# A minibinder against dual specificity protein phosphatase 1

A phenylalanine on a target loop marked the middle of this site, with a largely hydrophobic helix to one side and a serine-rich loop to the other. The target was dual specificity protein phosphatase 1 from Pentapetalae, possibly a single domain of it, and the binder had 70 residues.

Target sequence: MERYKVLLPLMQRISTLKNDSTPCKIEEGLYLGSFGAAENRSELKSLNITHILTVSNSLSSLYPNDFAYKTISVSDKGDVDIAQYFEECFEFIEEGKRSGGVLVHCFLGRSRSVTIVLAYLMKKHGMSLALALEHVRKGRKEAWPNSGFIAQLKDLEKTLQGTSNLQG

Starting binder: MEKFKEEIKKIMSLPDEKKRYSTAKDLLKDKEFKNLTIDTILENAAAEFPDDYEKAFSVLYLFKKVKEEQ

Folding the sequences together gives this model.
Amino acid sequence: MERYKVLLPLMQRISTLKNDSTPCKIEEGLYLGSFGAAENRSELKSLNITHILTVSNSLSSLYPNDFAYKTISVSDKGDVDIAQYFEECFEFIEEGKRSGGVLVHCFLGRSRSVTIVLAYLMKKHGMSLALALEHVRKGRKEAWPNSGFIAQLKDLEKTLQGTSNLQG
Amino acid sequence: MEKFKEEIKKIMSLPDEKKRYSTAKDLLKDKEFKNLTIDTILENAAAEFPDDYEKAFSVLYLFKKVKEEQ
Repeated sequence: MERYKVLLPLMQRISTLKNDSTPCKIEEGLYLGSFGAAENRSELKSLNITHILTVSNSLSSLYPNDFAYKTISVSDKGDVDIAQYFEECFEFIEEGKRSGGVLVHCFLGRSRSVTIVLAYLMKKHGMSLALALEHVRKGRKEAWPNSGFIAQLKDLEKTLQGTSNLQG
Repeated sequence: MEKFKEEIKKIMSLPDEKKRYSTAKDLLKDKEFKNLTIDTILENAAAEFPDDYEKAFSVLYLFKKVKEEQ
């Protein structure tokens, strides 16, 4: 009884990750994906990805001799303060883009990693949250951060707009 | 399979990913563990980390990597 309640959902996720093994290109040098993409060493190398940004409190760095890793230890829960990590993530993304390319990923590539990429697009390119989400979803239709992360991105949007207004 | 679950605990307590890999590699040389299936590995990893399925998957992929590189 208890075995199938634990194991069946996990086995279904194995199939999900296998079918989701290709990094999604967001812009030159920036990719988004799941742990399935992070496991796909040959595809990562073919795309000239040199840096992997892992947004999870539990996922391991699978290829430490092949890629430069940074890990942001967060779970996919709305009460988690992910915004505190935005600036250090932006620095790593810029480093990866200069080196060849960066994969930003979490477990399913739907919320945590997406939040980091959205924040990056908003800061780097001046995109609104709505425009950034539209852009990301063109490359990865599964992109859907949890409501707490969306609220933090809305706060970032206000800050970026308010900072611009204060300077003007 | 309490023995395998206990070995998973030991491996994942190591802070160094290379040491985790080499320890898992040595474990799979043991006749008791060398033929473990993906299902058994995942089941034992999930039992060791019942509230952290992402860590259970990290264990699974560690052993997958070891088996594939043998």

All structures and effects on binding were computed, not measured. Each candidate was built on and compared with the template, meaning the best design up to that point. Substitutions always refer to the binder.

## Helix 4 and the polar patch at target Arg112

The first candidate carried D52S and E54S. Binder Asp52 had no lasting contact, while Glu54 hydrogen-bonded to target Ser56, lay against Leu59 and Phe107, and formed a salt bridge with Arg112. By the model, this candidate was far less likely to bind. Neither serine engaged the target, and the binder sat differently. Serine probably lacked the reach and charge to replace the glutamate.

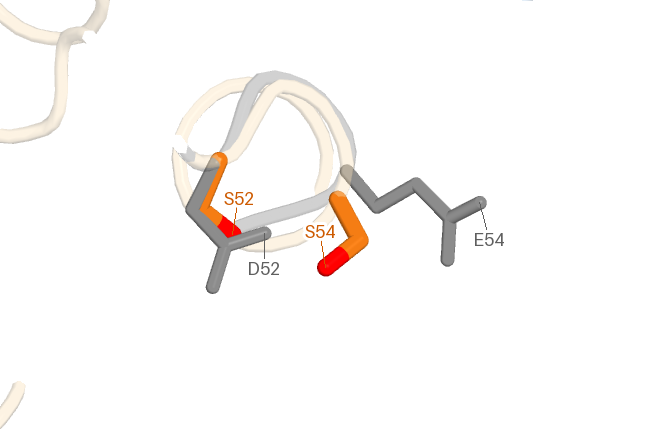
E54S and D52S, with the old binder overlaid on the new pose, old side chains gray and new ones orange; target residues, blue elsewhere, are out of range here. These views use one predicted model apiece and draw its polar contacts as dashes; the text counts only contacts that most of the models share.

Next came R20N, E43S and L60I. Binder Glu43 had formed a salt bridge with target Arg3, Leu60 had grazed target Ile14, and Arg20 had no regular partner. The result was far inferior by the score. No reliable complex was predicted, so contacts could not show which substitution was responsible.

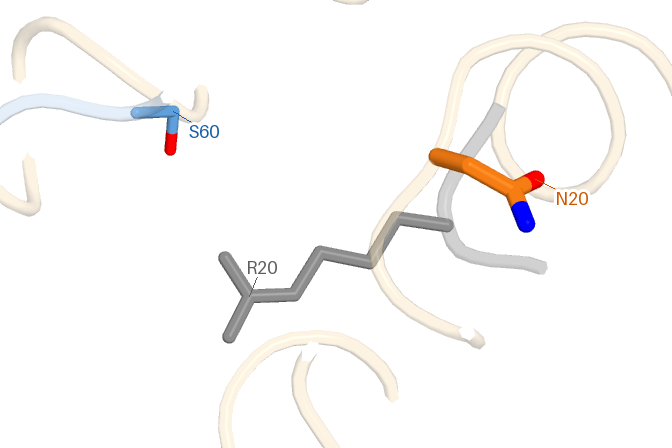
R20N near target Ser60, overlaid on the template's pose.

E43D, E54W and K55N altered the binder's salt bridges to target Arg3 and Arg112, along with a lysine that brushed target Ser58. The model rated the candidate far less likely to bind and could not place it with confidence. A bulky, neutral tryptophan plausibly suited the polar patch poorly, though the other substitutions may have contributed.

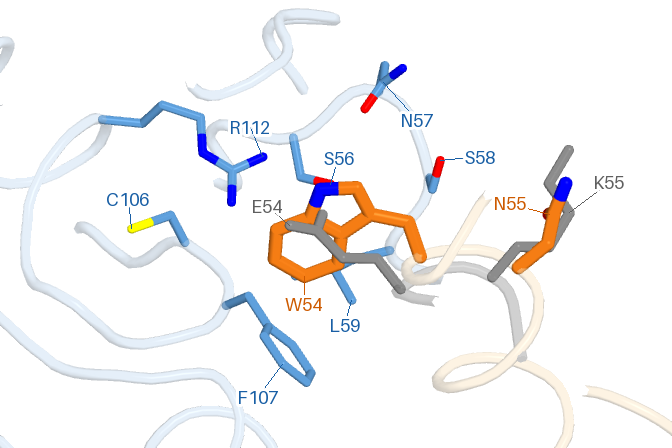
E54W and K55N overlaid on the template's pose, near target Ser56, Ser58, Phe107 and Arg112.

## The target's N-terminal helix and serine-rich loop

K18S replaced a binder lysine with no stable contact, and L42I a leucine resting on target Leu7 and Leu10. This pair was inferior by the score. Binder Ile42 kept target Leu7 but exchanged Leu10 for Met11, and binder Glu54 gained a hydrogen bond to target Ser58. Isoleucine may have fitted the helix less well, but its effect was not isolated.

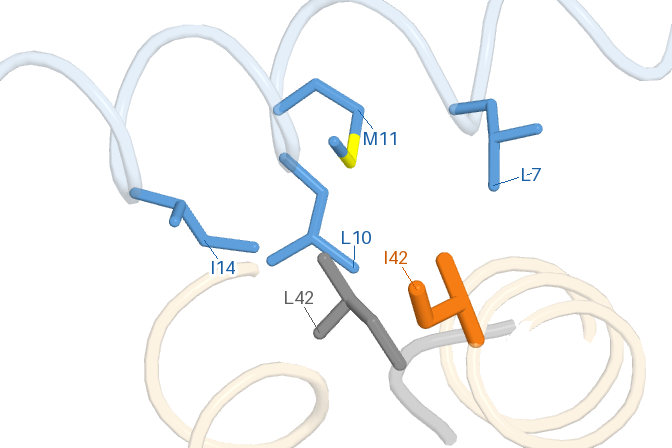
L42I among target Leu7, Leu10, Met11 and Ile14.

Another candidate joined E17Q, at a residue touching target Ser60, with E54V, at the partner of target Ser56 and Arg112. It was far less likely to bind, by the model, and its placement was uncertain. Valine can form neither a side-chain hydrogen bond nor a salt bridge, which again suggested a need for the carboxylate at binder position 54.

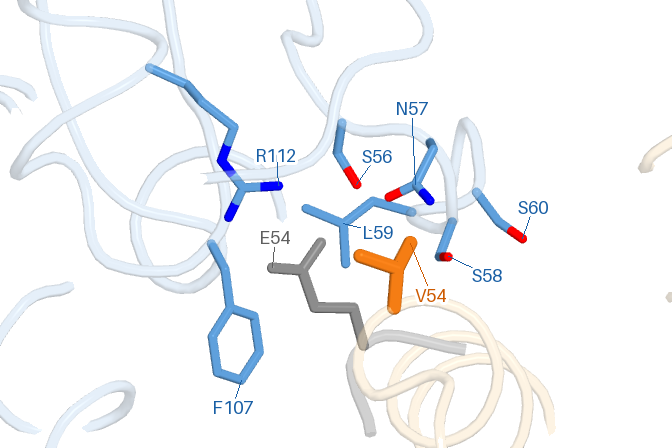
E54V overlaid on the template's pose, with target Ser56, Leu59, Phe107 and Arg112.

E17Q was then combined with R20M and E43Q. Binder Glu17 had touched target Ser60, Arg20 had been free of the target, and Glu43 had paired with target Arg3. The score was essentially unchanged. Binder Gln17 lay against target Ser61 and Pro64, Met20 stayed free, and Gln43 only skimmed target Leu7. The Arg3 salt bridge appeared dispensable, although a new one between binder Lys64 and target Glu39 may have compensated.

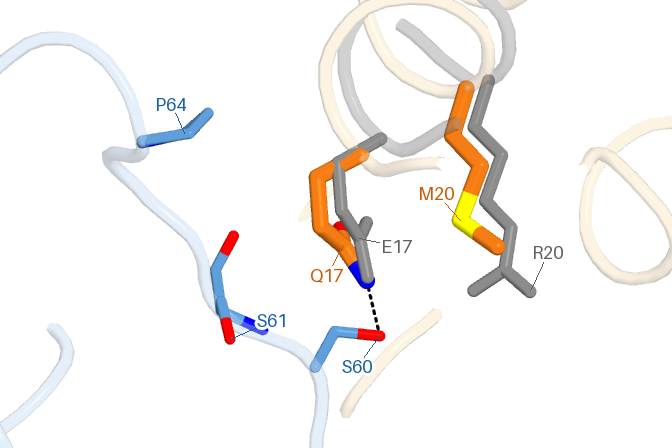
E17Q and R20M beside target Ser60, Ser61 and Pro64.

## The hydrophobic centre around target Phe107

E17D, L42A and F57L each shortened a side chain. Binder Glu17 had met target Ser60, Leu42 had covered target Leu7 and Leu10, and Phe57 had nestled among target Ile14, Leu17, Phe35 and Phe107. By the score the candidate was far inferior, and it yielded no dependable pose. Losing hydrophobic bulk in two places was a likelier cause than the mild change at position 17.

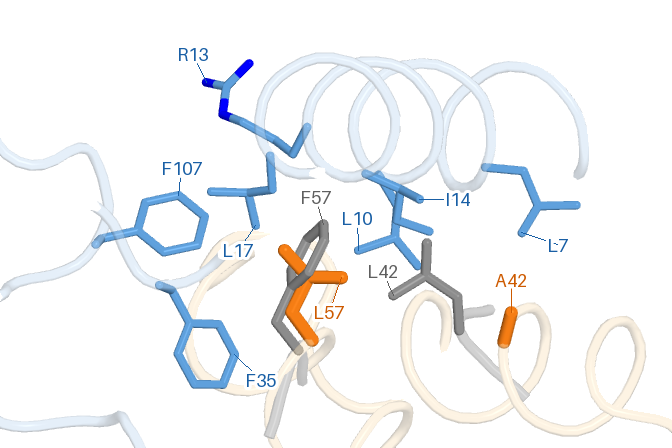
F57L and L42A with target Leu7, Leu10, Ile14, Leu17, Phe35 and Phe107.

Y53V and S58A replaced a binder tyrosine lying against target Arg13 and a serine hydrogen-bonded to the backbone of target Ser58. This candidate was more likely to bind, by the model, and became the template. Binder Val53 touched target Leu10 and Phe107 as well as Arg13, while Ala58 fitted against target Ser58 and Leu59. Compact nonpolar side chains may have seated helix 4 more snugly, outweighing the lost hydrogen bond.

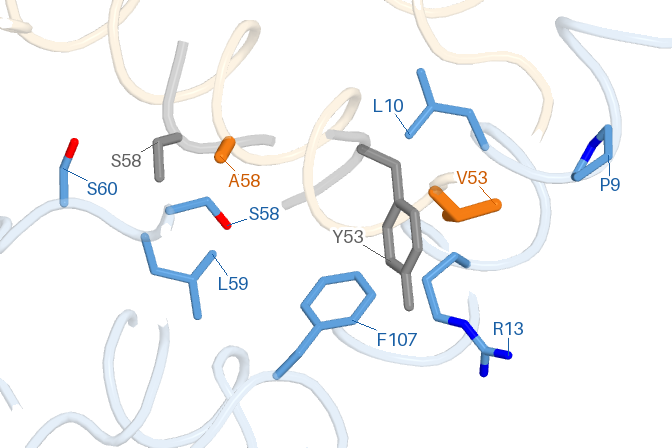
Y53V and S58A with target Leu10, Arg13, Ser58, Leu59 and Phe107.

The following candidate held L42Y, F57Y and L62F. Binder Leu42 had rested on target Leu7 and Leu10, Phe57 had filled the hydrophobic centre, and Leu62 had grazed target Ser60. It proved far inferior by the score. Binder Tyr42 moved to target Ile14, Phe62 found no partner, and Tyr57 kept its neighbours while adding a hydrogen bond to target Glu39. Binder Met12 and Glu17 lost contacts with the serine-rich loop, so the larger side chains may have disturbed the overall fit.

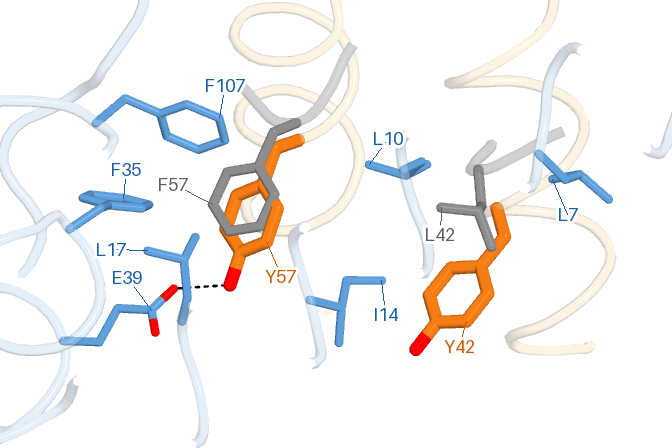
F57Y and L42Y with target Leu10, Ile14, Phe35, Glu39 and Phe107.

## The rims at target Arg3 and Ser61

E43W, A58V and K65T were tried together. Binder Glu43 had contacted target Arg3 and Leu7, Ala58 had met target Ser58 and Leu59, and Lys65 had hydrogen-bonded to the backbone of target Ser61. The model judged the candidate less likely to bind. Binder Trp43 spread over target Arg3, Val6 and Leu7, Val58 kept only target Leu59, and Thr65 reached target Tyr63. The binder shifted, gaining some loop contacts but lifting its Ala46 off target Val6 and Leu7, perhaps because of the added bulk.

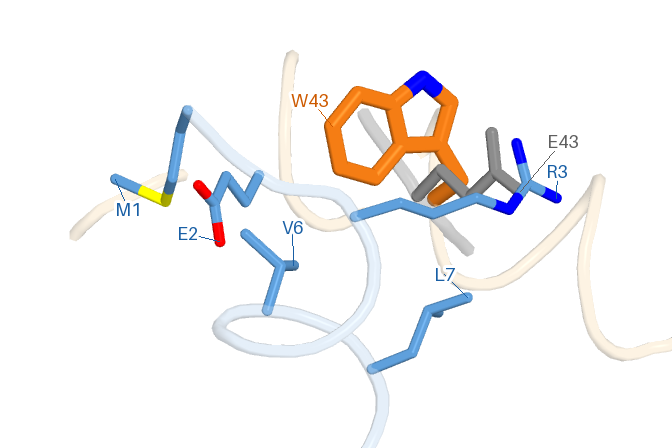
E43W beside target Arg3, Val6 and Leu7.

Y61H and K65R came next. Binder Tyr61 had leaned on target Phe35, Glu39 and Leu62, with a hydrogen bond to Glu39, and Lys65 had bonded to the target's Ser61 backbone. The candidate was comparable to the template by the score. Binder His61 kept the hydrogen bond and the contacts with target Phe35 and Leu62, and Arg65 also met that leucine. Some packing lapsed elsewhere, but histidine apparently covered most of tyrosine's role.

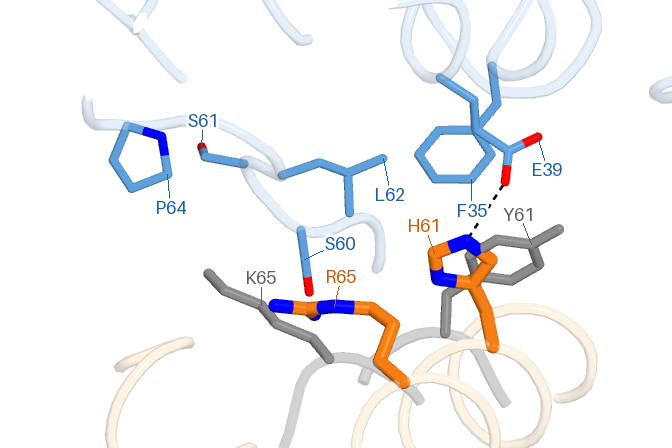
Y61H and K65R with target Phe35, Glu39, Ser61 and Leu62.

K65R was also paired with E17S. Both original residues had hydrogen-bonded to the backbone of target Ser61; binder Glu17 had also bonded to its side chain and lain along target Ser60 and Ser61. By the model, this version was less likely to bind. Binder Ser17 retained only the backbone bond, while Arg65 kept its own and added target Leu62 and Pro64. A looser hold on the serines may have mattered in this particular combination.

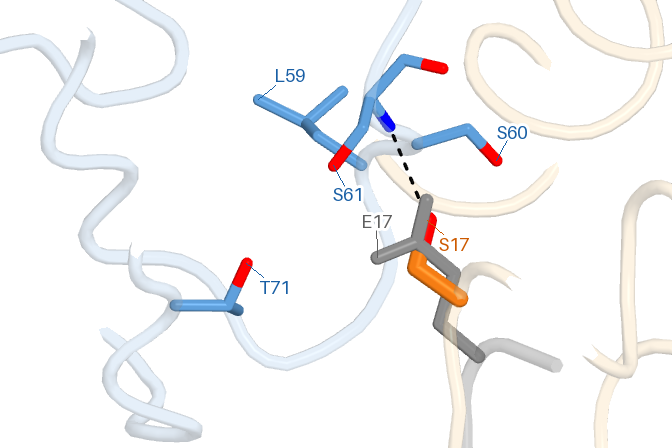
E17S near target Leu59, Ser60, Ser61 and Thr71.

## Helix 3 and the face around target Leu10

L42V and A47I changed the binder leucine on target Leu7 and Leu10 and an alanine at the edge of target Val6. The candidate was about as likely to bind as the template, by the model. Both new residues only brushed those same partners. Binder Arg20 gained contact with target Ser58, while Ala46 and Val53 lost some packing. The contacts did not explain why this pair fared better than the one containing L42I.

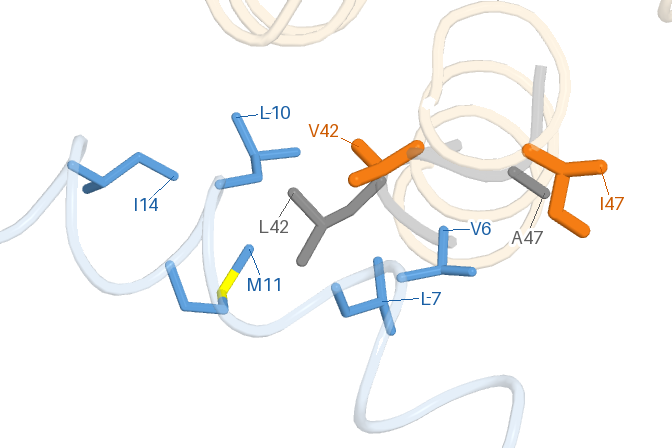
L42V and A47I along target Val6, Leu7 and Leu10.

D39F, A45S and L60F involved two binder residues without lasting contacts and a leucine that skimmed target Ile14. The candidate was superior by the score and took over as the template. Binder Phe39 lay on target Leu7, Phe60 settled against target Ile14, and Ser45 grazed target Leu10. Binder Ala46 gained target Leu10 and Phe57 gained target Leu59, although Met12, Val53 and Ala58 gave up some packing. The rings probably extended hydrophobic coverage of the target helix, but no substitution was tested alone.

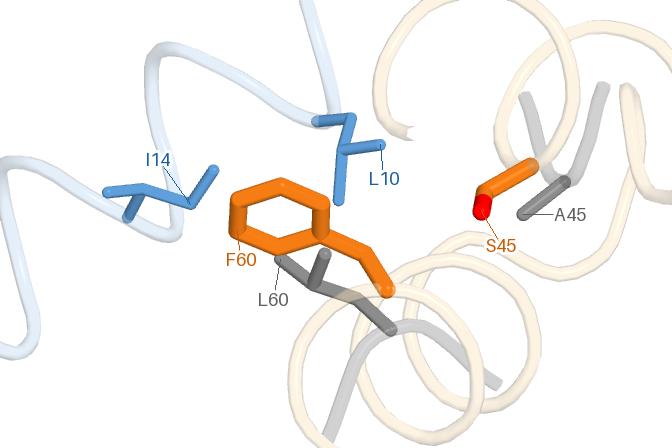
L60F and A45S with target Leu10 and Ile14.

F39V, A46L and E54M followed. Binder Phe39 had touched target Leu7, Ala46 had sat against target Val6, Leu7 and Leu10, and Glu54 had engaged target Ser56, Phe107 and Arg112. The model found this candidate far less likely to bind and gave no trustworthy pose. Methionine removed the charge facing Arg112, and leucine may have crowded a space suited to alanine.

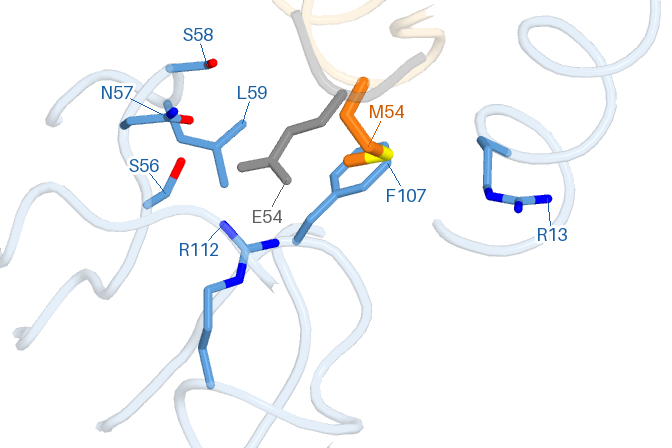
E54M overlaid on the template's pose, near target Ser56, Phe107 and Arg112.

## The polar edge at target Ser60 and Glu39

E17D, N44Q and A47I affected the binder glutamate on target Ser60 and Ser61, an asparagine with no regular partner, and the alanine bordering target Val6. By the score, little changed. Binder Asp17 hydrogen-bonded to target Ser60 and the Ser61 backbone, Gln44 stayed free, and Ile47 only brushed target Val6. Some packing on the target helix was lost, but the shorter acid seemed adequate for the loop.

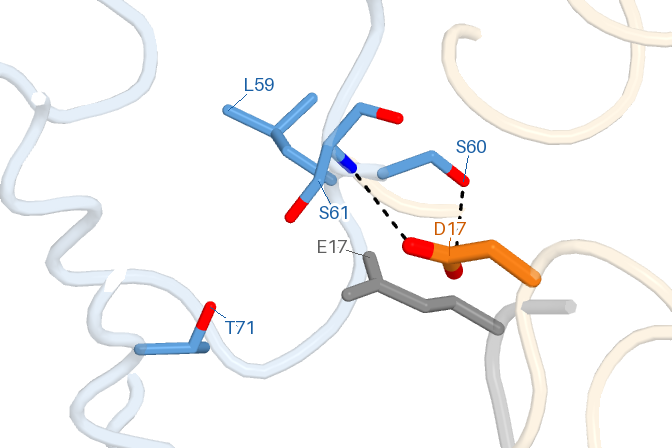
E17D beside target Leu59, Ser60, Ser61 and Thr71.

Y61H and K65R were repeated on this template, where binder Tyr61 still met target Phe35, Glu39 and Leu62 but Lys65 had no stable contact. The candidate was roughly as likely to bind, by the model. Binder His61 again hydrogen-bonded to target Glu39 and touched Phe35 and Leu62, with Arg65 also on the leucine. Either polar ring seemed to serve.

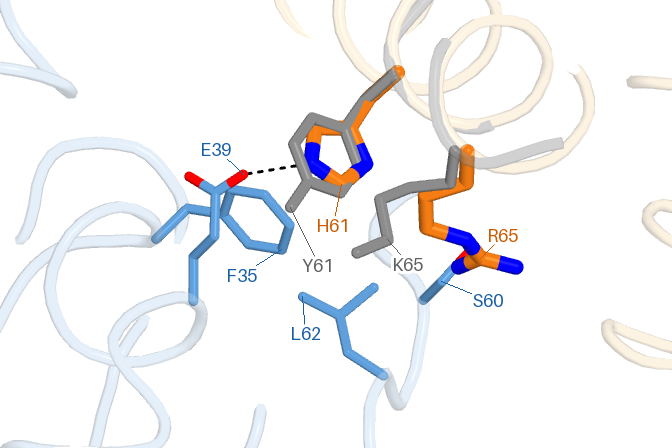
Y61H and K65R with target Phe35, Glu39, Ser60 and Leu62.

K3R, E17S and Y61H replaced an unengaged binder lysine, the glutamate on target Ser60 and Ser61, and the tyrosine bonded to target Glu39. The candidate was about level with the template by the score. Binder Arg3 remained free, His61 kept the tyrosine's partners, and Ser17 touched target Ser60 and bonded to the Ser61 backbone. Serine was tolerated here, so the earlier decline with E17S probably depended on context.

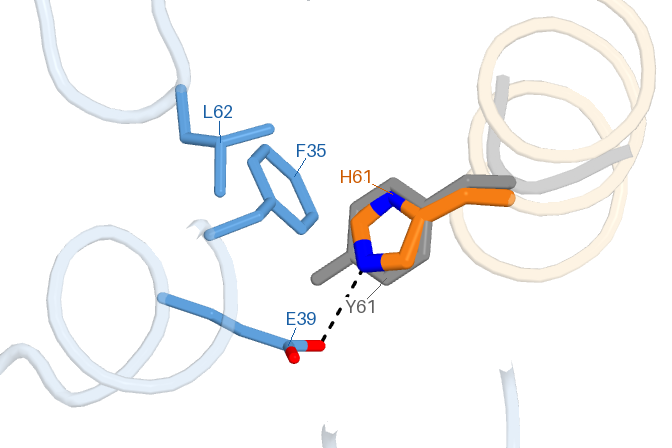
Y61H among target Phe35, Glu39 and Leu62.

## The whole interface

The best design carried Y53V and S58A together with D39F, A45S and L60F. It was far superior to the start by the score, and its interface was predicted with confidence.

Final binder: MEKFKEEIKKIMSLPDEKKRYSTAKDLLKDKEFKNLTIFTILENSAAEFPDDVEKAFAVFYLFKKVKEEQ

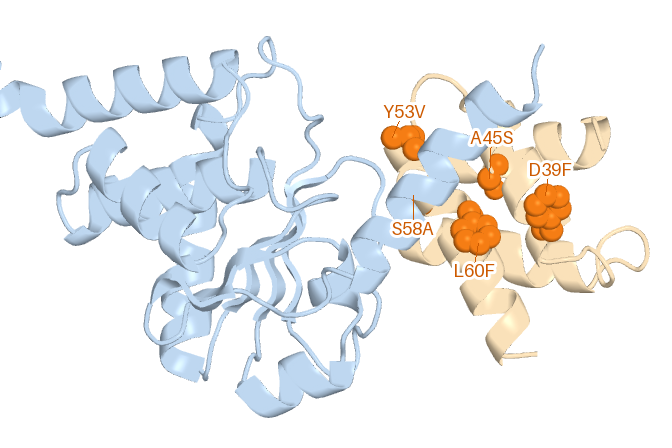
The final complex, with the target pale blue, the binder pale orange and side chains that differ from the start as orange spheres.

The predictions favored a glutamate at binder position 54, facing target Ser56 and Arg112. Every candidate that replaced it was far inferior, although each also carried other substitutions. Beside it they favored binder Phe57 in the hydrophobic centre, an aliphatic residue such as leucine or valine at 42, and compact nonpolar side chains at 46, 53 and 58. Phenylalanines at 39 and 60, introduced along with Ser45, covered target Leu7 and Ile14.

The edges were more permissive: binder position 61 accepted tyrosine or histidine as a donor to target Glu39, position 17 took several polar residues depending on context, and position 43 tolerated glutamine. The predictions argued against removing the charge at 54, and against combinations that greatly shrank or enlarged position 42, replaced Phe57, or added bulk at 46 or 58.